# Side-chain swaps in a nanobody against a peptidase

Target peptidase: MIESIQHKGLKLLWEKDNSSKIPATQILKIKMILTLLDSAINVEDMNFPGSGLHPLRGDLAGFWSVKVNGNYRLIFRFENENAFDVDYIDYH

Starting nanobody: ELQLVESGGGLVQAGGSLTVSCAASGRPISDYNLAWSRQAPGKERELVAGIFPEDLTAYADTVKGRFTISRDNAKNTLYLQMNSLKPEDTAMYYCAAVGANRPMSLRRLDYWGQGTQVTVSG

A model of the two together, with the target as the first chain:
Amino acid sequence: MIESIQHKGLKLLWEKDNSSKIPATQILKIKMILTLLDSAINVEDMNFPGSGLHPLRGDLAGFWSVKVNGNYRLIFRFENENAFDVDYIDYH
Amino acid sequence: ELQLVESGGGLVQAGGSLTVSCAASGRPISDYNLAWSRQAPGKERELVAGIFPEDLTAYADTVKGRFTISRDNAKNTLYLQMNSLKPEDTAMYYCAAVGANRPMSLRRLDYWGQGTQVTVSG
């Protein structure tokens, strides 16, 4: 289950179905990724086609990353069947 | 219960095109997240394409721009159009499914076909 979301635009989208802070071309894919993340029981459940699922290093150590589109990523911590600190970043 | 049967595999020359099909029965495919996977000889099975409700599609980087996943809910059939085929696309191709709103990953796909062989020569 998703237990916490850091990104204000993702939080509005997930909790209120309010997409005003999310680029229009990414809304459907972000909603799909959040739905899969909420149903995941382990992190490998996020390895959908083209997801690029991988752990992050450095300042983002402890996070996992999946592709949204181009350079944008949805990142999260995952413990005990729950996702934490879900965020949406531009990542190179 | 959902049953999946692939067809349309064959031998094709590099640069060619081929469409494989997956006929479903027992349940409507509109209730599922649907995927194509493939397994080349001596390699692990990999997901190559997925289709979700509202026809959102996702592709592995190795096939993006060359392969197109689609479905026809009225015919209860999933398709994979493969263009610009390369020898490394040679594999057994499987269709697979899991209930909508559930993870689309190799470990979570509940229903699998028996596969159709695609061989790309040259």

The site on the target combined a largely nonpolar helical face, bearing Leu28, Met32 and Leu36, with a loop around Pro49 and a more polar patch at Ser39 and Asp45. The nanobody met it mainly through its second and third complementarity-determining regions (CDR2 and CDR3).

Structures and binding outcomes alike were computed, not measured. Numbering runs sequentially along each chain and follows no antibody scheme.

## Trial 1: Asn101 to Gly

The binder's Asn101, in CDR3, rested against target Thr35 and made a backbone hydrogen bond to target Ser39. The prediction for Gly was a gain in binding, and the swap was kept. The hydrogen bond survived while the Thr35 contact disappeared, suggesting that the backbone supplied the useful interaction.

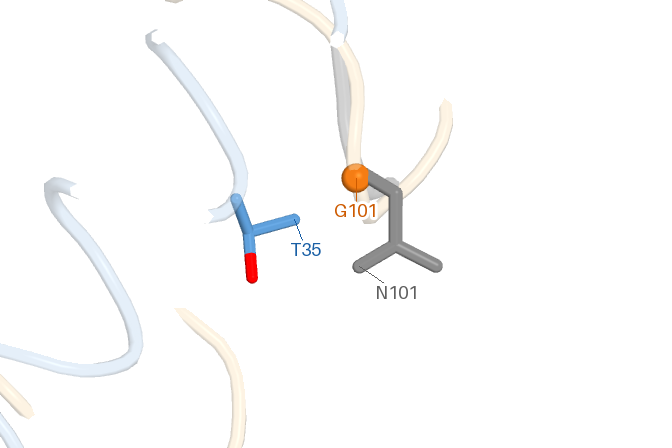
Asn101 to Gly beside target Thr35, with the old side chain in gray, the new residue in orange and the target in blue. Only one of the repeated predictions is pictured each time, with dashes for its possible hydrogen bonds; the text goes by what most predictions agree on, which may be fewer bonds.

## Trial 2: Pro103 to Ala

Pro103 of CDR3 lay against target Ser39 and Asp45. Changing it to Ala hurt predicted binding, so Pro stayed. Ala still touched Asp45 and made a backbone hydrogen bond to Ser39, while binder Ser105 gained a hydrogen bond to Asp45. These additions apparently could not replace the fit or rigidity of the proline ring.

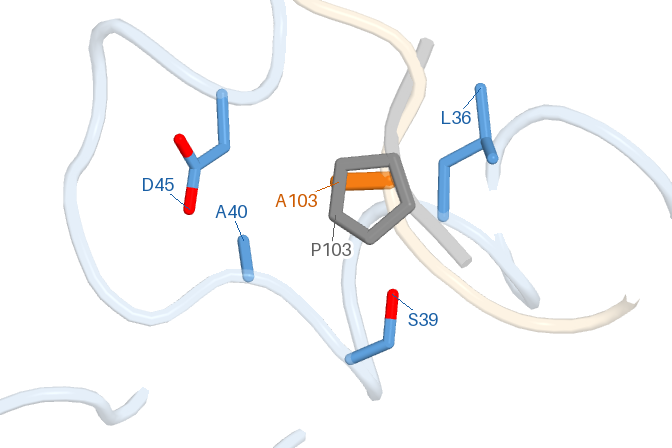
Pro103 to Ala among target Leu36, Ser39, Ala40 and Asp45.

## Trial 3: Gly99 to Ala

Gly99 of CDR3 had no lasting contact with the target. Compared with the best design so far, the Ala variant ranked about equally for predicted binding and was not adopted. Ala made no lasting contact either, which probably explains the tolerance.

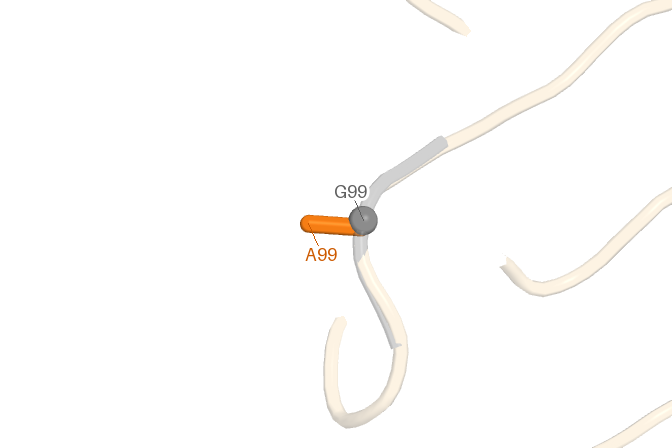
Gly99 to Ala, with no target residue near enough to draw.

## Trial 4: Pro103 to Tyr

The binder's Pro103, seated against target Ser39 and Asp45, was next replaced by Tyr. Set against the best design so far, the variant had far inferior computed binding and was dropped. It could not be placed reliably on the target. Taken with the Ala result, this suggested a position suited to a compact, rigid ring.

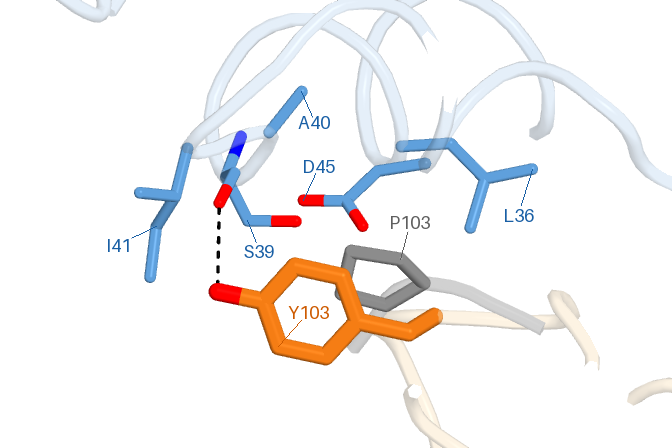
Pro103 to Tyr with target Leu36, Ser39, Ile41 and Asp45.

## Trial 5: Phe52 to Lys

Phe52 of CDR2 covered Met32 and Leu36 on the target helix. The prediction for Lys was a large loss of binding, and Phe was retained. No dependable bound arrangement emerged. Lys probably exchanged a broad nonpolar contact for a charge that was costly to bury.

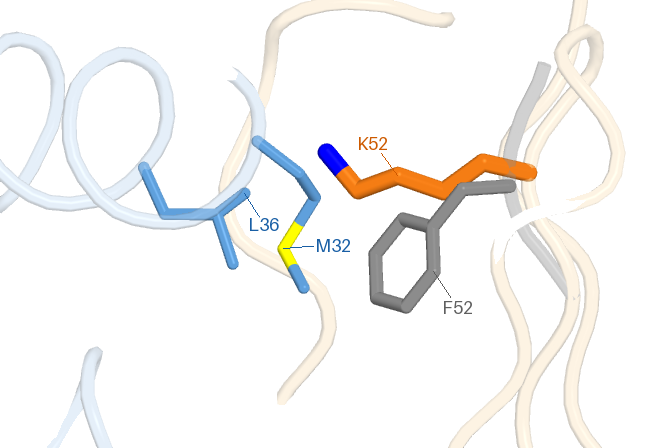
Phe52 to Lys, overlaid on the earlier pose, beside target Met32 and Leu36.

## Trial 6: Met104 to Glu

Met104 of CDR3 leaned on target Pro49. The swap to Glu badly hurt modelled binding and was discarded. The geometry of the complex became uncertain. A carboxylate would have to shed water to lie against the proline ring, and the target's nearby Asp45 may also have repelled it.

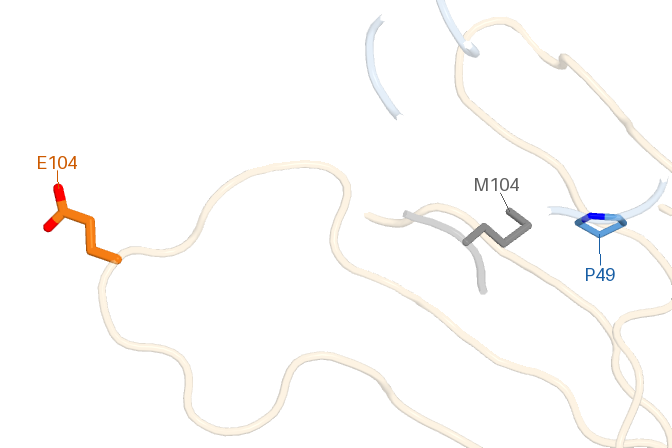
Met104 to Glu, overlaid on the earlier pose, beside target Pro49.

## Trial 7: Ser105 to Asp

Ser105 of CDR3 touched target Asp45. Against the best design so far, the Asp variant ranked far lower for predicted binding, so Ser remained. No trustworthy placement was found. The likeliest cause was repulsion from the target's acidic pair, Glu44 and Asp45.

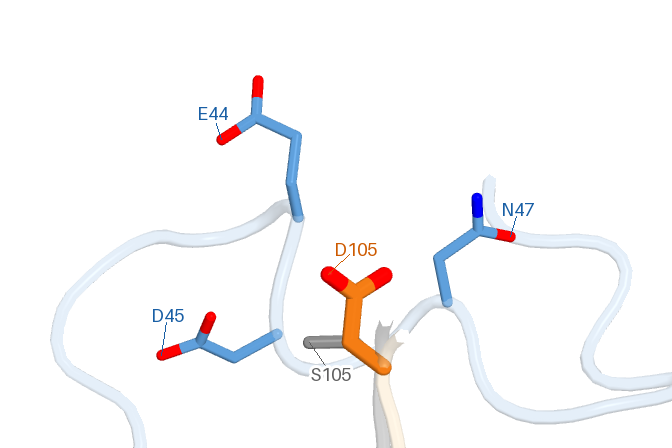
Ser105 to Asp near target Glu44, Asp45 and Asn47.

## Trial 8: Phe52 to Leu, Met104 to Phe and Arg108 to Tyr

Binder Phe52 contacted target Met32 and Leu36, and binder Met104 contacted target Pro49. Arg108 of CDR3 lay along target Ile41 and formed a salt bridge with target Asp45. With all three swapped, expected binding was far inferior to that of the best design so far, and none was kept.

The variant had no well-defined bound position. Tyr could not preserve the salt bridge, and the other swaps reshaped two nonpolar contacts, but their separate effects could not be resolved.

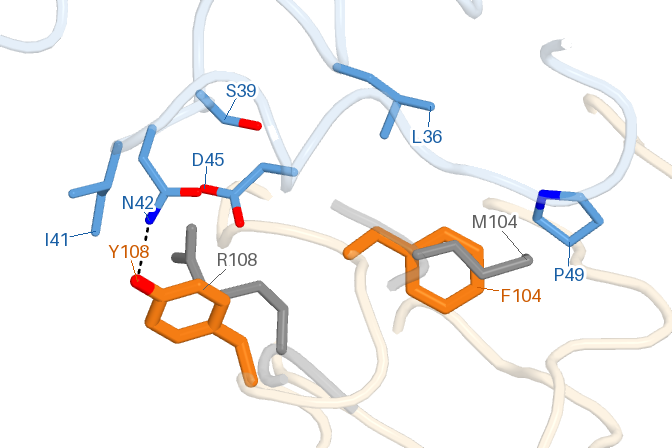
Arg108 to Tyr and Met104 to Phe with target Leu36, Ile41, Asp45 and Pro49.

## Trial 9: Arg107 to His

Arg107 of CDR3 only grazed target Asn42. The prediction for His was essentially no change in binding, and Arg stayed. His settled against target Glu44 and Asp45 and hydrogen-bonded to the latter. These contacts may merely have offset the loss of a positive charge near an acidic surface.

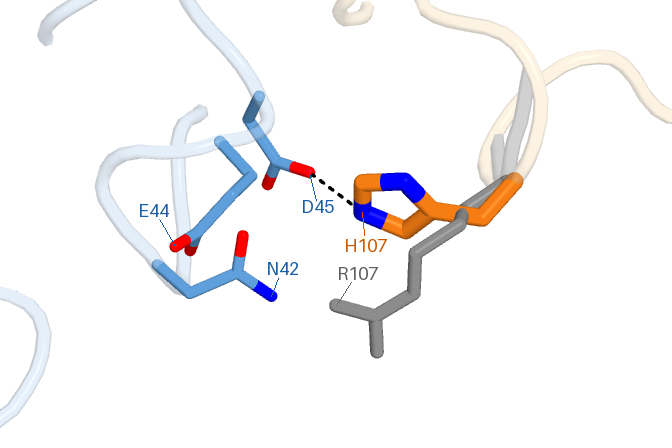
Arg107 to His beside target Asn42, Glu44 and Asp45.

## Trial 10: Leu56 to Val, Ala58 to Ser and Ala100 to Pro

In CDR2, Leu56 touched target Leu28, Lys29 and Met32, and Ala58 touched target Pro49. Ala100 of CDR3 had no persistent partner on the target. Together the swaps helped predicted binding, and all three were carried forward.

Val56 kept the same helical neighbours. Ser58 met target Phe48 and hydrogen-bonded to the backbone of Pro49, while Pro100 stayed out of steady contact. A neater fit, the added bond or a stiffer CDR3 could each have contributed, and this trial alone did not distinguish them.

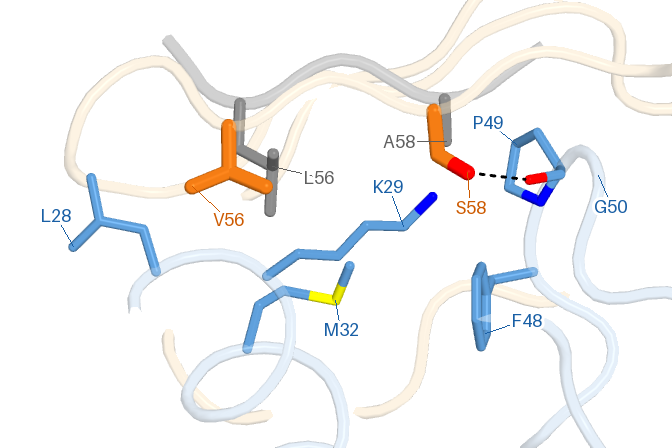
Leu56 to Val and Ala58 to Ser with target Leu28, Lys29, Met32, Phe48 and Pro49.

## Trial 11: Val56 to Leu

The binder's Val56, against target Leu28, Lys29 and Met32, was returned to Leu. The variant ranked below the best design so far for computed binding, so Val stayed. This isolated a benefit of Val, at least alongside Ser58 and Pro100. Leu reached the same three residues, so the contacts did not explain the difference, though the shorter side chain may have fitted with less strain.

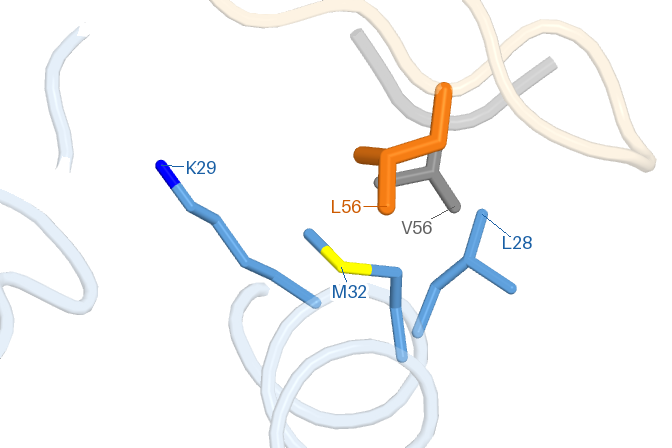
Val56 to Leu against target Leu28, Lys29 and Met32.

## Trial 12: Met104 to His

The binder's Met104, resting on target Pro49, was swapped for His. Modelled binding was far inferior to that of the best design so far, and Met was retained. His lost Pro49 and only brushed target Leu36, while binder Arg108 lost its contact with target Ile41. As with Glu, a polar group seemed a poor substitute for a flexible, nonpolar chain.

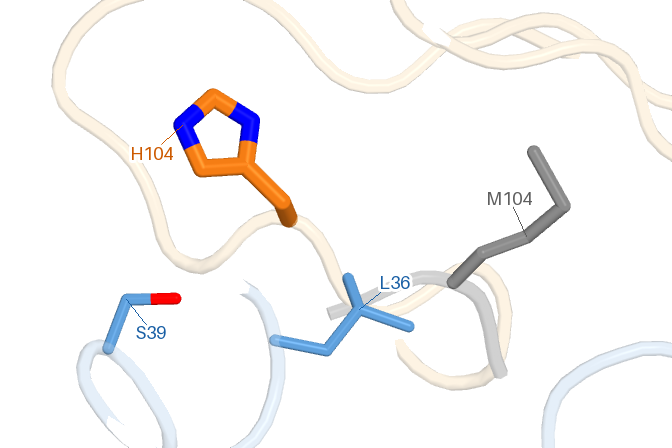
Met104 to His near target Leu36 and Ser39, with the earlier binder overlaid on the new pose.

## Trial 13: Asn33 to Ser

Asn33 of CDR1 made only glancing contact with target Leu36. The prediction for Ser was a gain in binding, and the variant became the best design so far. Ser had no lasting target contact, so no new interaction at this position explained the gain. Withdrawing a polar amide from the edge of a nonpolar patch may have helped.

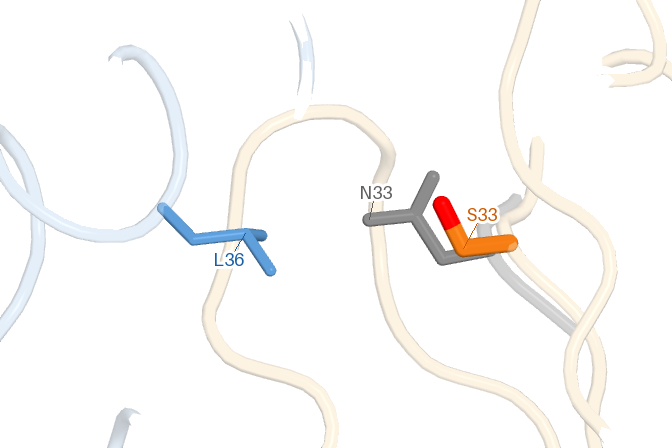
Asn33 to Ser near target Leu36.

## Trial 14: Glu54 to Trp, Ser58 to Trp and Arg108 to Leu

Glu54 of CDR2 skimmed target Leu28, and binder Ser58 by now hydrogen-bonded to both target Lys29 and the Pro49 backbone. Binder Arg108 touched target Ile41 and paired with target Asp45. The triple swap severely hurt predicted binding and was discarded.

No reliable complex emerged. Trp58 may have crowded the target loop, and Leu108 could not form a salt bridge, but no single swap could be blamed.

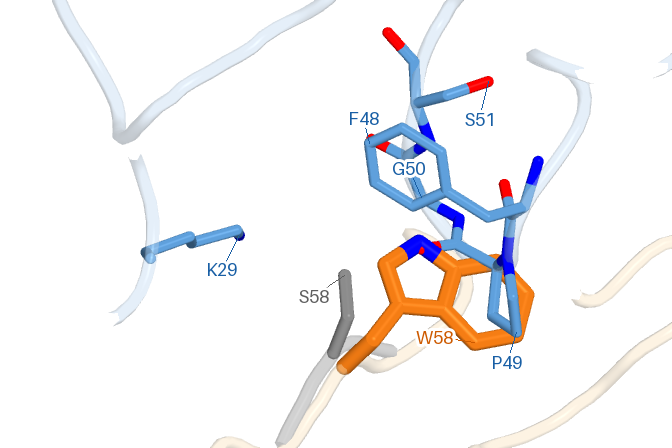
Ser58 to Trp, overlaid on the earlier pose, with target Lys29, Phe48, Pro49 and Gly50.

## Trial 15: Tyr59 to Leu

Tyr59 of CDR2 shared a backbone-to-backbone hydrogen bond with target Gly50. The Leu variant ranked about level with the best design so far for predicted binding and was not adopted. Leu only brushed target Pro49 and Gly50, and binder Ser58 lost its bond to target Lys29. Those two hydrogen bonds perhaps contributed little, since water can satisfy the same groups.

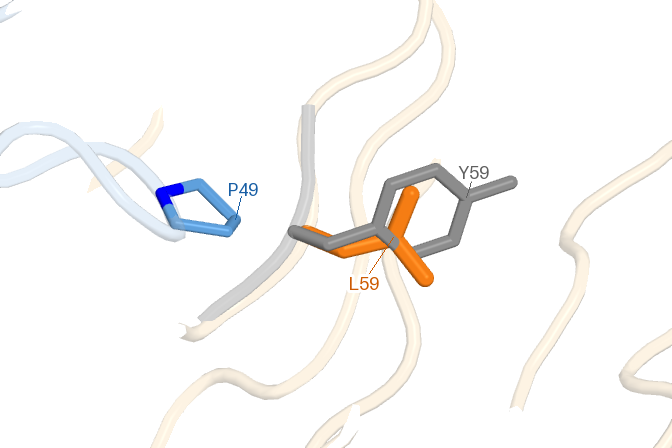
Tyr59 to Leu beside target Pro49.

## Trial 16: Gly50 to Lys

The binder's own Gly50, in CDR2, lay just within reach of target Pro49. The prediction for Lys was a large loss of binding, so Gly remained. The variant could not be positioned with confidence. A long, charged side chain probably intruded on the space occupied by the target loop.

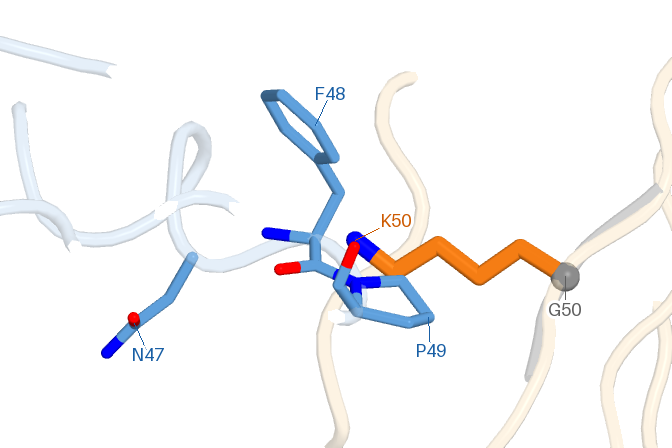
Binder Gly50 to Lys, overlaid on the earlier pose, with target Asn47, Phe48 and Pro49.

## Trial 17: Gly101 to Tyr

The binder's Gly101 held target Ser39 through a backbone hydrogen bond. The swap to Tyr was roughly neutral for computed binding, and Gly stayed. Tyr preserved the bond and restored contact with target Thr35. Because so large a residue was tolerated, small size alone was unlikely to explain the earlier advantage of Gly over Asn.

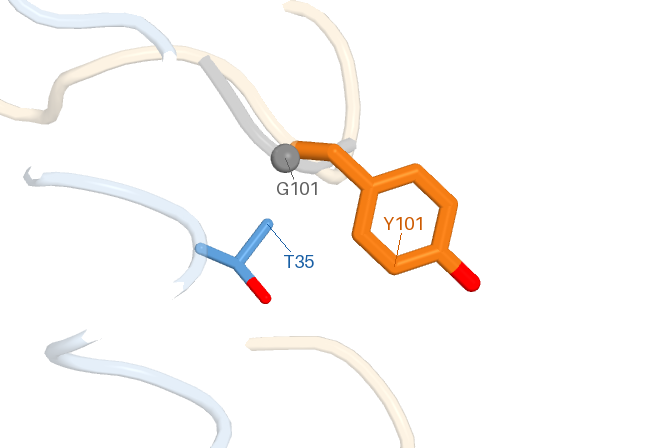
Gly101 to Tyr beside target Thr35.

## The final design and what the target wants

The best design overall came from trial 13 and carried Asn33 to Ser, Leu56 to Val, Ala58 to Ser, Ala100 to Pro and Asn101 to Gly. Its predicted binding was far better than that of the starting nanobody, and its interface was modelled with confidence.

Final nanobody: ELQLVESGGGLVQAGGSLTVSCAASGRPISDYSLAWSRQAPGKERELVAGIFPEDVTSYADTVKGRFTISRDNAKNTLYLQMNSLKPEDTAMYYCAAVGPGRPMSLRRLDYWGQGTQVTVSG

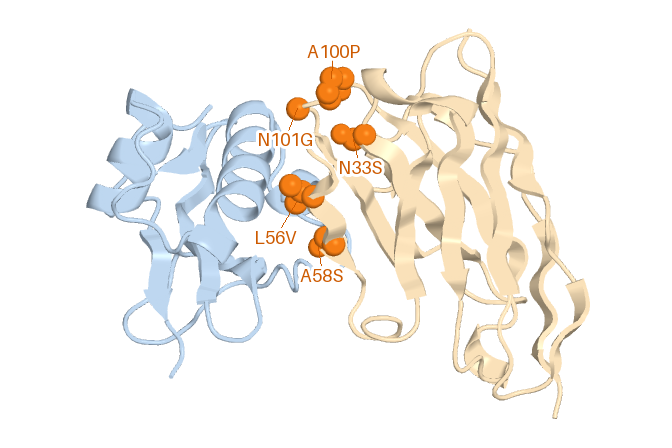
The final complex, with the target in pale blue, the binder in pale orange and the changed side chains as orange spheres.

The predictions favored nonpolar cover for the target helix, with the binder's aromatic Phe52 over Met32 and Leu36 and its compact Val56 against Leu28, Lys29 and Met32. Around target Pro49, they favored a flexible, nonpolar Met104 and room left by the binder's Gly50. Binder Ser58 and Tyr59 hydrogen-bonded to the backbone of that loop, although Ser58 was never tested alone and Tyr59 was replaceable. Two framework contacts persisted untested: Leu47 against target Pro49, and a salt bridge from Asp61 to target Lys67.

Near target Ser39 and Asp45, the favored binder offered a backbone hydrogen bond from position 101, a rigid Pro103 and a small, uncharged Ser105. It also kept the Arg108 salt bridge, which was only ever removed alongside other swaps. At the margin, Ser was preferred to Asn at binder position 33.

The predictions argued against acidic residues facing target Asp45, charged or polar replacements for binder Phe52 and Met104, and long or bulky side chains at binder positions 50 and 103.